The target was a GAF domain-containing protein, with this sequence: MFDVNEVVGELQGLREEGYLSDALLRRAVRSIFSSEERFDWVGIYLLRSEENVLWLHNYLGDPTPHATIPVGEGVCGMAVANNENINVPDVTQNDNYLSCSPKVKSEMVVLIRGNDQIFGQIDIDSHQDAAFTDEDLAALEEVAEKLAEQMVQELTL

The starting design was a 64-residue minibinder: QSLRAEYLNSRPYYKDEDGEYIYNDDDDEDTLITLKEFEEIKAKGPSSIKEFLELLIKIKEEER

In silico complex, binder last:
């Protein structure tokens, strides 16, 4: 079961060992992906604001054709455009859904935000309908907050 | 966002037999950058992400 305090603690431990955001982003994907069978694909996209494009940093699950996603396109691009998290309980009812796989039925996107900017997002697909709850959103927001904390610190590097 | 932050968040990719880019996260754990390593590479003044990653690989090999 997803234990948000354990995941956040692991991320903080990496920071205390001197690792930078690359390590945290990869650990977060691994921990989220392994926590629930319903999380069939987990990835992190990072926003390249000069290009207005999301770039895939790392993921677990089946390969995707979407290494880049323009802001405003797909669920991921709309989350950035509207500056809000998005839970799509049925992708067949979403006009913006970008298909990665015919097996995907629901998707959740949680923004990684800090210092009044969007760094990127956690993107999760499920082969189950309506796989994501408000509790999942709240837990993933805590993970995103810890990631953002490290990424804000890196703005000075 | 700063170019230094982009250097830090570079991702390893490889092409599979069909020419598709695939991320290989098993190898990436062995190349996770620390602040100390970042400052060392920064001091060498890389001019591109490619040069940055080449320096990181060299440093990681020296640390093994």
């Amino acid at each position: 079961m997803f234990d948000v305090n354990e995941v956040v603690g692991e991320l903080q431990g990496l920071r205390e060992e001197g690792y930078l955001s690359d390590a945290l982003l990869r650990r977060a994907v691994r921990s989220i992906f392994s926590s629930e069978e319903r999380f069939d694909w987990v990835g992190i996209y990072l926003l390249r604001s000069e290009e207005n494009v999301l770039w895939l940093h790392n993921y677990l699950g089946d390969p995707t054709p979407h290494a880049t996603i323009p802001v405003g396109e797909g669920v991921c691009g709309m989350a950035v455009a509207n500056n809000e998290n998005i839970n799509v309980p049925d992708v067949t009812q979403n006009d913006n859904y970008l298909s990665c796989s015919p097996k995907v039925k629901s998707e959740m996107v949680v923004l990684i935000r800090g210092n009044d900017q969007i760094f990127g997002q956690i993107d999760i697909d499920s082969h189950q309908d309506a796989a994501f709850t408000d509790e999942d959103l709240a837990a993933l927001e805590e993970v995103a907050e810890k990631l953002a904390e490290q990424m804000v610190q890196e703005l000075t590097l | 966002q700063s170019l230094r932050a982009e250097y830090l968040n570079s991702r390893p990719y490889y092409k599979d037999e069909d020419g598709e880019y695939i991320y290989n996260d098993d190898d990436d754990e062995d190349t996770l950058i620390t602040l100390k390593e970042f400052e060392e590479i920064k001091a060498k003044g890389p001019s591109s992400i490619k040069e940055f990653l080449e320096l990181l690989i060299k440093i990681k090999e020296e640390e093994r």

Nothing was measured in a lab, so every structure and outcome here is a computational prediction.

The first variant, I33W, was predicted to make the binder less potent than the starting design, which remained the baseline. Binder I33 sat in a loop, resting against target L20 and sharing a backbone hydrogen bond with it. With tryptophan there, the binder could not be placed reliably, perhaps because the indole was too bulky for such a close approach.

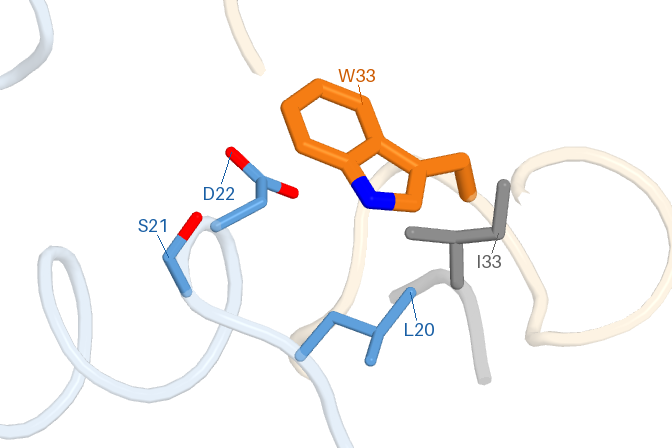
I33W near target L20, S21 and D22, with the old side chain in gray, the new one in orange and target residues in blue. Each close-up shows one of several predicted models, with close polar atoms joined by dashes; only those that persist from model to model count as bonds in the text.

N9P weakened the predicted interaction and was dropped. N9, in the binder's first helix, had no consistent target contact at this stage, yet the proline variant had no dependable bound position. Proline lacks a backbone NH and may have disrupted the helix.

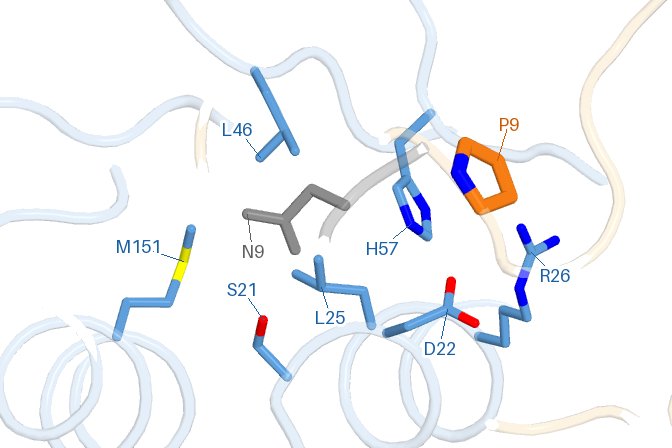
N9P laid onto the earlier design's pose, with target residues including D22, R26, L46 and H57.

The D25N+S47K variant showed better predicted binding and became the baseline. Neither binder loop position had engaged the target steadily before, and K47 still did not. N25, however, lay against target Y59 and hydrogen-bonded to its backbone, while binder D27 gained contact with target R30. The contacts pointed to N25, but this variant could not separate the two mutations.

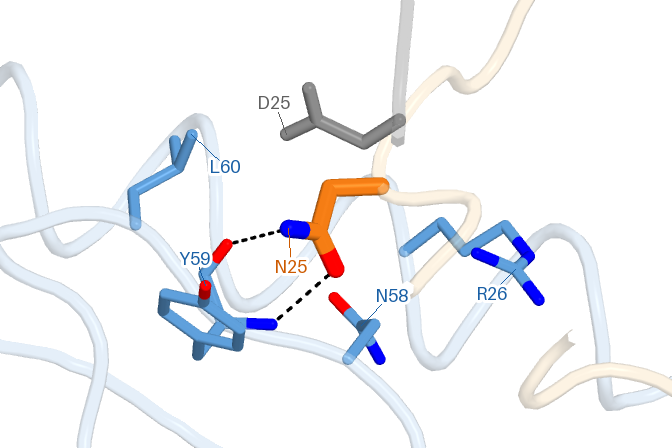
D25N beside target R26, N58, Y59 and L60.

Carrying I33S, the binder was expected to attach far less firmly, so isoleucine stayed. Serine could in principle have kept the backbone hydrogen bond to target L20, but no convincing complex emerged. Since tryptophan had also fared poorly, the loop seemed to need a hydrophobic side chain of moderate size.

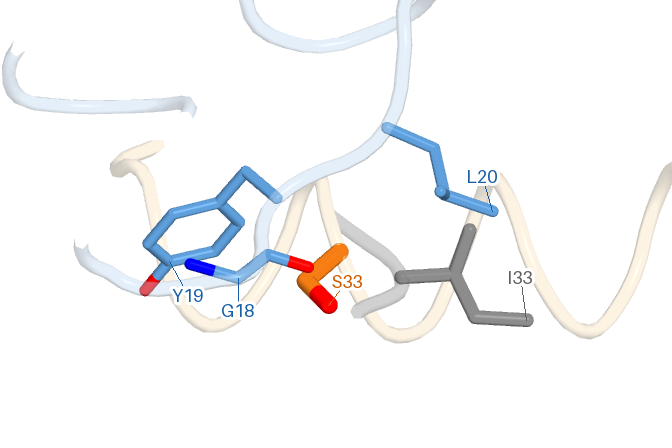
I33S laid onto the earlier design's pose, beside target G18, Y19 and L20.

For L8I, computed binding came out about level with the baseline, and the mutation was not kept. In the first helix, L8 had touched target D22 and L46, whereas isoleucine reached only D22. Elsewhere, binder Y23 traded target H57 for A67, and binder D27 lost target R30, with little apparent net effect.

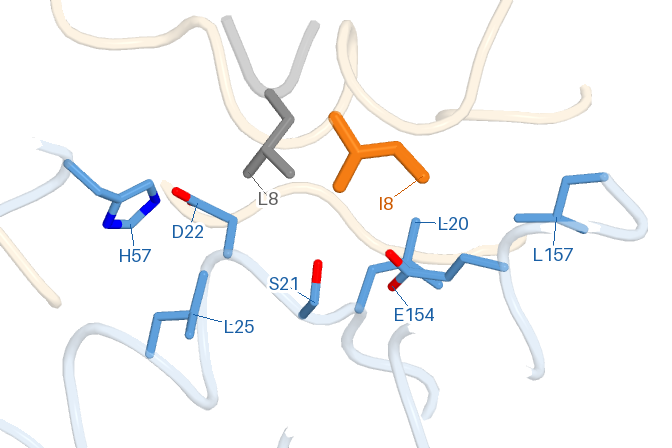
L8I with target residues including S21, D22, L25 and H57.

N25W+T34H was predicted to render the binder far less potent and was discarded. Binder N25 had bonded to the backbone of target Y59, and T34, also a loop residue, had nestled against target G18 and Y19. With rings at both positions, the binding mode was uncertain, and either mutation or both could have been responsible.

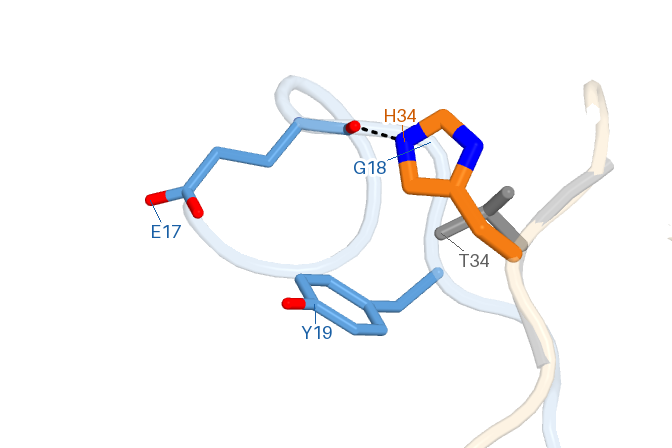
T34H beside target E17, G18 and Y19.

P12S strengthened the modelled interaction and was carried forward. The proline, in the first helix, had only grazed target L56 and H57, whereas serine settled against H57. Several contacts lapsed, including binder N9's backbone hydrogen bond to target R48 and binder N25's packing against target Y59. A small residue free of proline's ring may have fitted well enough to outweigh them.

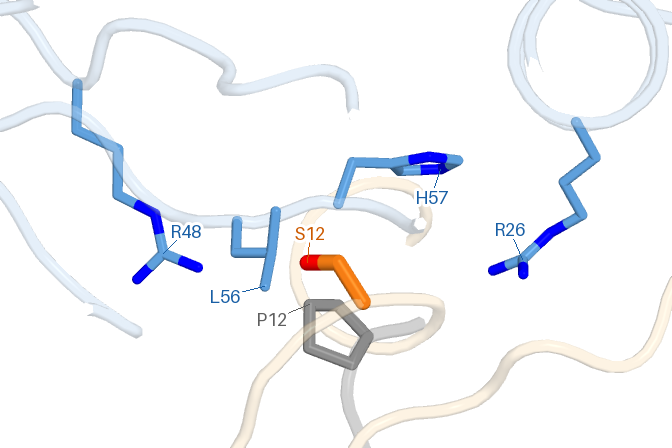
P12S near target R26, R48, L56 and H57.

The T34Y variant showed much poorer predicted binding, and threonine was retained. T34 had fitted against the target loop at G18 and Y19, but tyrosine gave no trustworthy arrangement of the two chains. Both its neighbours in the binder bonded to that loop through their backbones, so a large ring between them may have forced the chains apart.

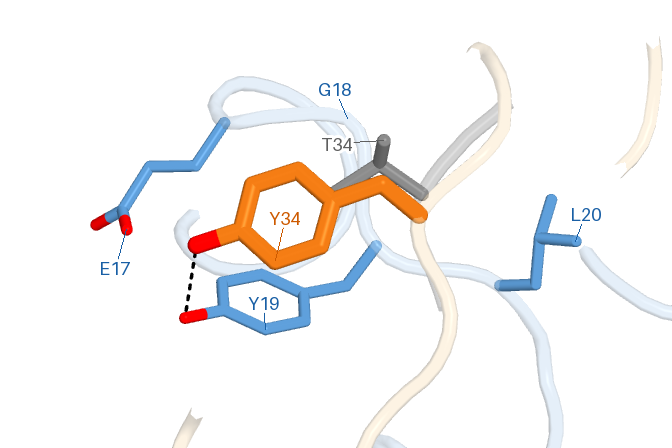
T34Y beside target E17, G18, Y19 and L20.

With S12E+E29M, the binder was expected to hold far less firmly, and neither mutation was kept. S12 had leaned on target H57, while binder loop residue E29 lay near the like charge of target E17. Removing that repulsion might have helped, but the variant could not be positioned with confidence. Glutamate may have been too large at position 12, although its effect was not isolated.

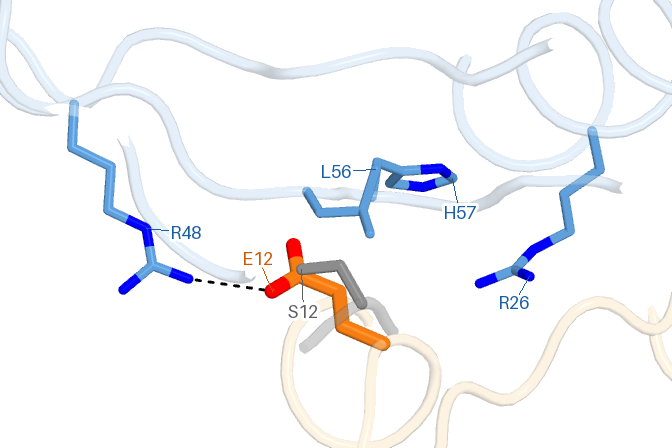
S12E near target R26, R48, L56 and H57.

For N9E, the result was a gain in computed binding, giving a new baseline. By now, binder N9 touched target R48 and hydrogen-bonded to it. Glutamate made a salt bridge with R48 and lay against target W55, so charge complementarity probably contributed. Binder S12 and Y23 also gained hydrogen bonds to the backbones of target H57 and L56, respectively.

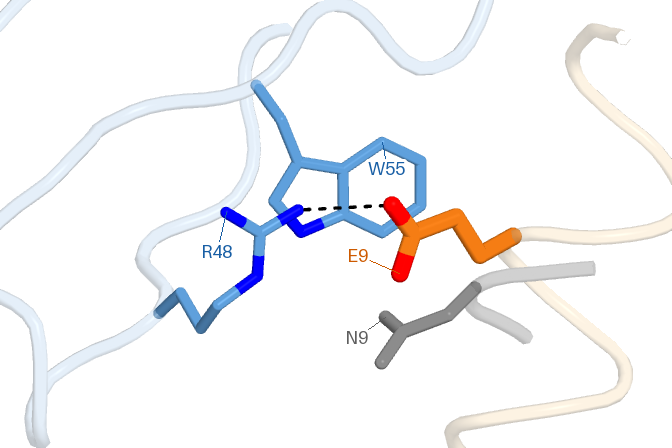
N9E beside target R48 and W55.

Y23F was predicted to leave the binder about equally potent and was not adopted. On the binder's second strand, Y23 had covered target L56 and Y59 and bonded to the L56 backbone. Phenylalanine lost that bond, kept the packing and added target A67, suggesting that the ring mattered more than the hydroxyl.

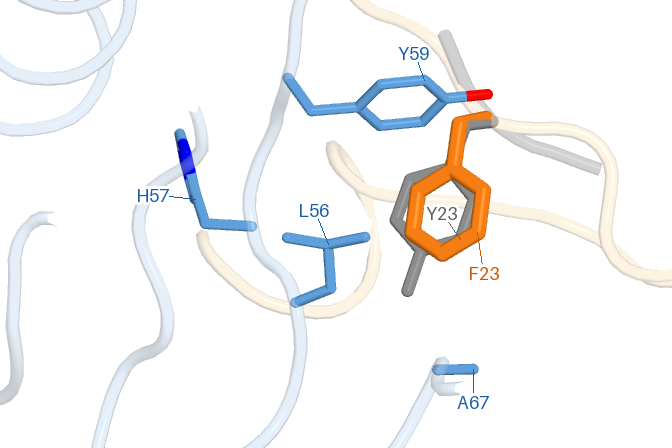
Y23F among target L56, H57, Y59 and A67.

E9L weakened the predicted interaction, so glutamate stayed. Leucine still reached target W55 from the first helix but could not form the salt bridge with R48. Binder R4 also lost its salt bridge to target E154, and binder S12 its bond to the H57 backbone. Hydrophobic contact alone seemed a poor substitute for the charge pair.

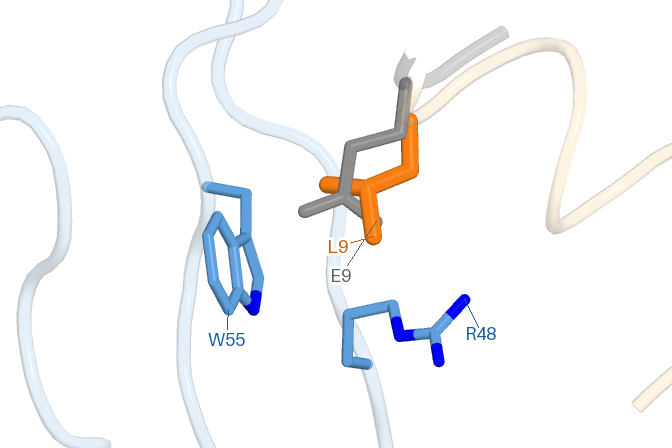
E9L beside target R48 and W55.

The N25D variant, which restored the original loop residue, showed poorer modelled binding and was set aside. Asparagine had contacted target N58 and Y59 and bonded to the Y59 backbone, whereas aspartate merely brushed target R26. Because K47 was unchanged, this isolated the value of N25. The likely reason is that an amide can donate a hydrogen bond to a backbone carbonyl, which a carboxylate cannot.

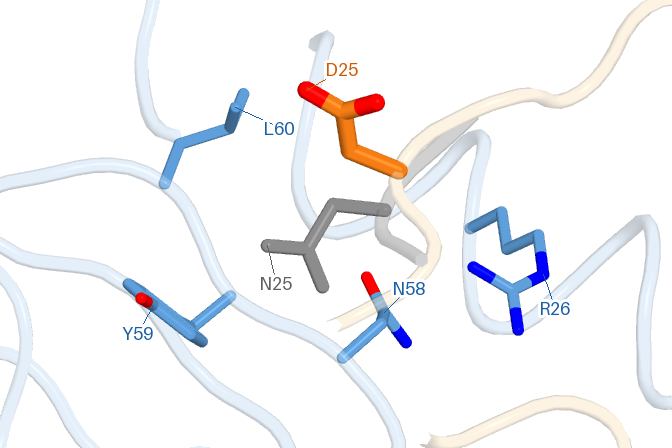
N25D beside target R26, N58, Y59 and L60.

Carrying L8S, the binder was expected to attach about as firmly as before, and the baseline stood. Leucine's packing against target D22 and W55 gave way to a serine hydrogen bond with H57. Along the same helix, binder R11 lost its salt bridge to target D22 and met R26 instead. As with isoleucine, position 8 appeared tolerant.

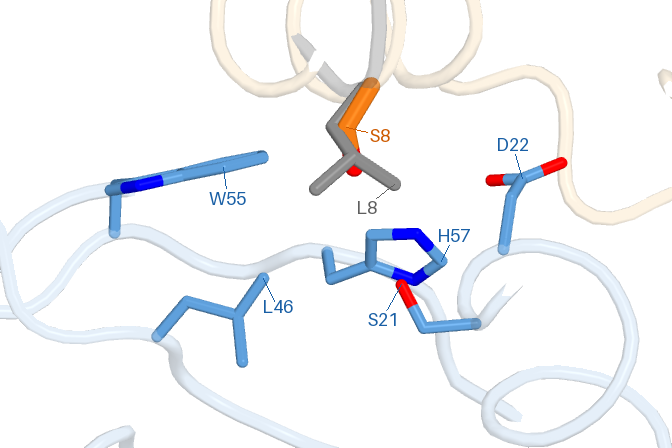
L8S with target residues including D22, W55 and H57.

For L35W, computed binding was roughly at parity with the baseline, so leucine remained. This residue in the second helix kept its backbone hydrogen bond to target G18 and its contacts with L20 and L157. The indole also reached target Q153 and E154, but touching these polar residues apparently added little.

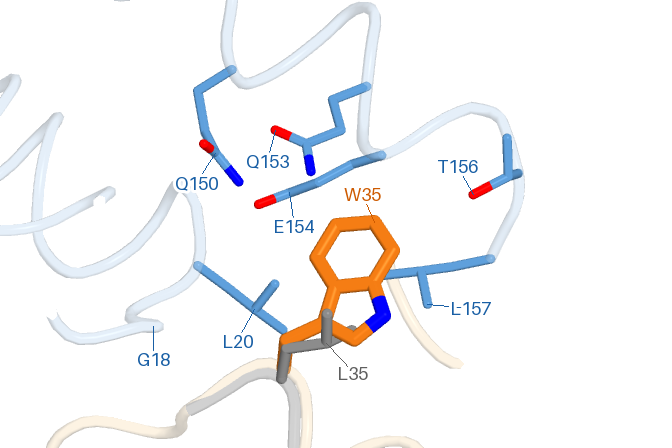
L35W with target residues including G18, L20, Q153, E154 and L157.

I33P was predicted to make the binder far less potent and was rejected. The loop's backbone hydrogen bond to target L20 disappeared, and proline made only glancing contact with Y19 and L20. Other contacts shifted too, with binder R11 losing its salt bridge to target D22. Proline's missing NH plausibly broke the pairing, though the serine and tryptophan variants implied that side-chain shape mattered as well.

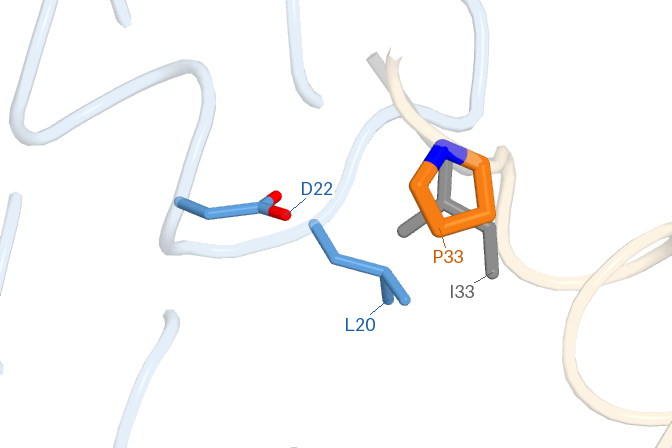
I33P near target L20 and D22.

S12T weakened the modelled interaction, and serine was kept. Threonine touched target W55 as well as H57 but lost the hydrogen bond to the H57 backbone. Binder Y23 also lost its bond to target L56, and binder N25 its packing against N58 and Y59. The extra methyl on the helix may have nudged this whole face out of position.

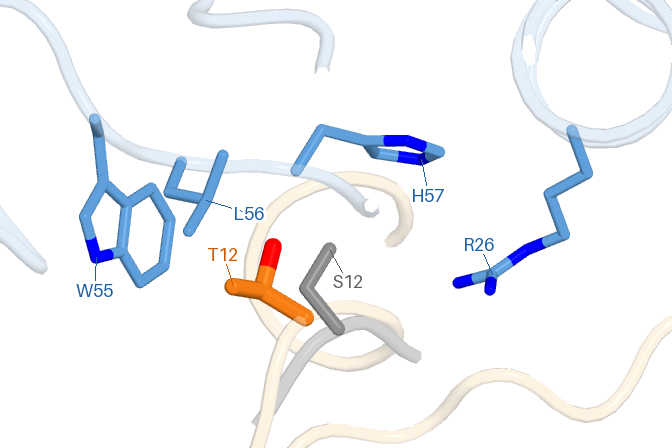
S12T near target R26, W55, L56 and H57.

The Y23D variant showed poorer predicted binding and went no further. Aspartate stayed against target Y59 but gave up both the packing and the hydrogen bond with L56, which binder Y13 engaged instead. Set beside the tolerated phenylalanine, this suggested that the strand needed a broad hydrophobic surface here.

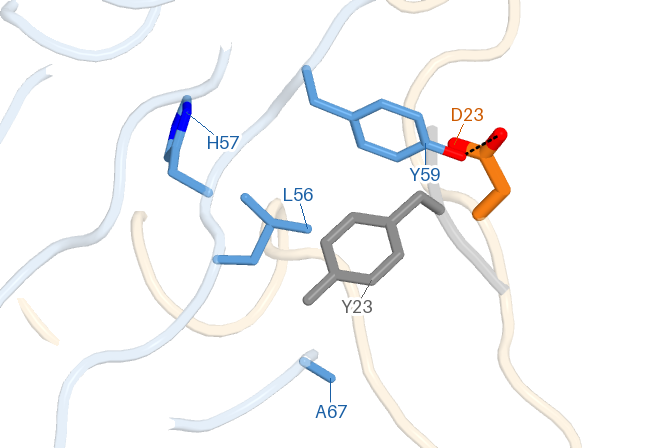
Y23D among target L56, H57, Y59 and A67.

With R4Y, the binder was expected to attach more firmly, and the mutation was kept. In the first helix, arginine had touched target E154 and L157 and formed a salt bridge with E154. Tyrosine gave up the salt bridge but kept that packing and extended it to L20. It also hydrogen-bonded to target S21 and to the backbones of S21 and D22, while its own backbone paired with that of L157. A ring tipped with a hydroxyl seemed well suited to this hydrophobic patch with a polar edge.

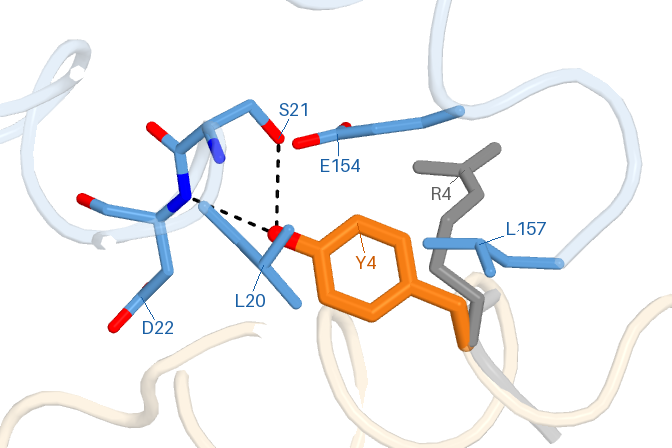
R4Y among target L20, S21, D22, E154 and L157.

The best design overall carried R4Y+N9E+P12S+D25N+S47K. It was predicted to bind far better than the starting design, and its interface was modelled with confidence.

Its sequence was: QSLYAEYLESRSYYKDEDGEYIYNNDDDEDTLITLKEFEEIKAKGPKSIKEFLELLIKIKEEER

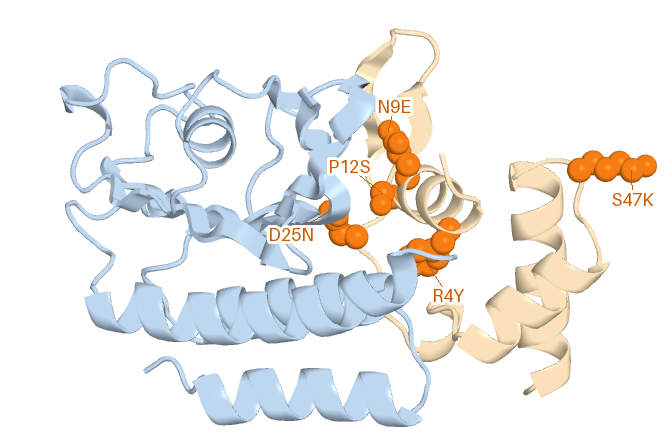
The whole final complex, with the target in pale blue, the binder in pale orange and side chains that differ from the start as orange spheres.

Taken together, the predictions favored a binder whose residues 33 and 35 paired backbone to backbone with target L20 and G18. That stretch did best with isoleucine at 33 and the compact threonine at 34, while 35 accepted leucine or tryptophan. Next to it, binder Y4, L35 and F38 covered target L20 and L157, with the tyrosine adding hydrogen bonds around S21 and D22.

Along the target strand from W55 to Y59, the predictions favored a small serine at binder position 12, an aromatic ring at 23 and a neutral amide at 25, together with an acidic side chain at 9 facing target R48. Binder position 8 was permissive, and K47 was never shown to contribute on its own. The changes to avoid were proline at 9, 12 or 33, serine or tryptophan at 33, a bulky ring at 34, threonine at 12, aspartate at 23 or 25, and loss of the negative charge at 9.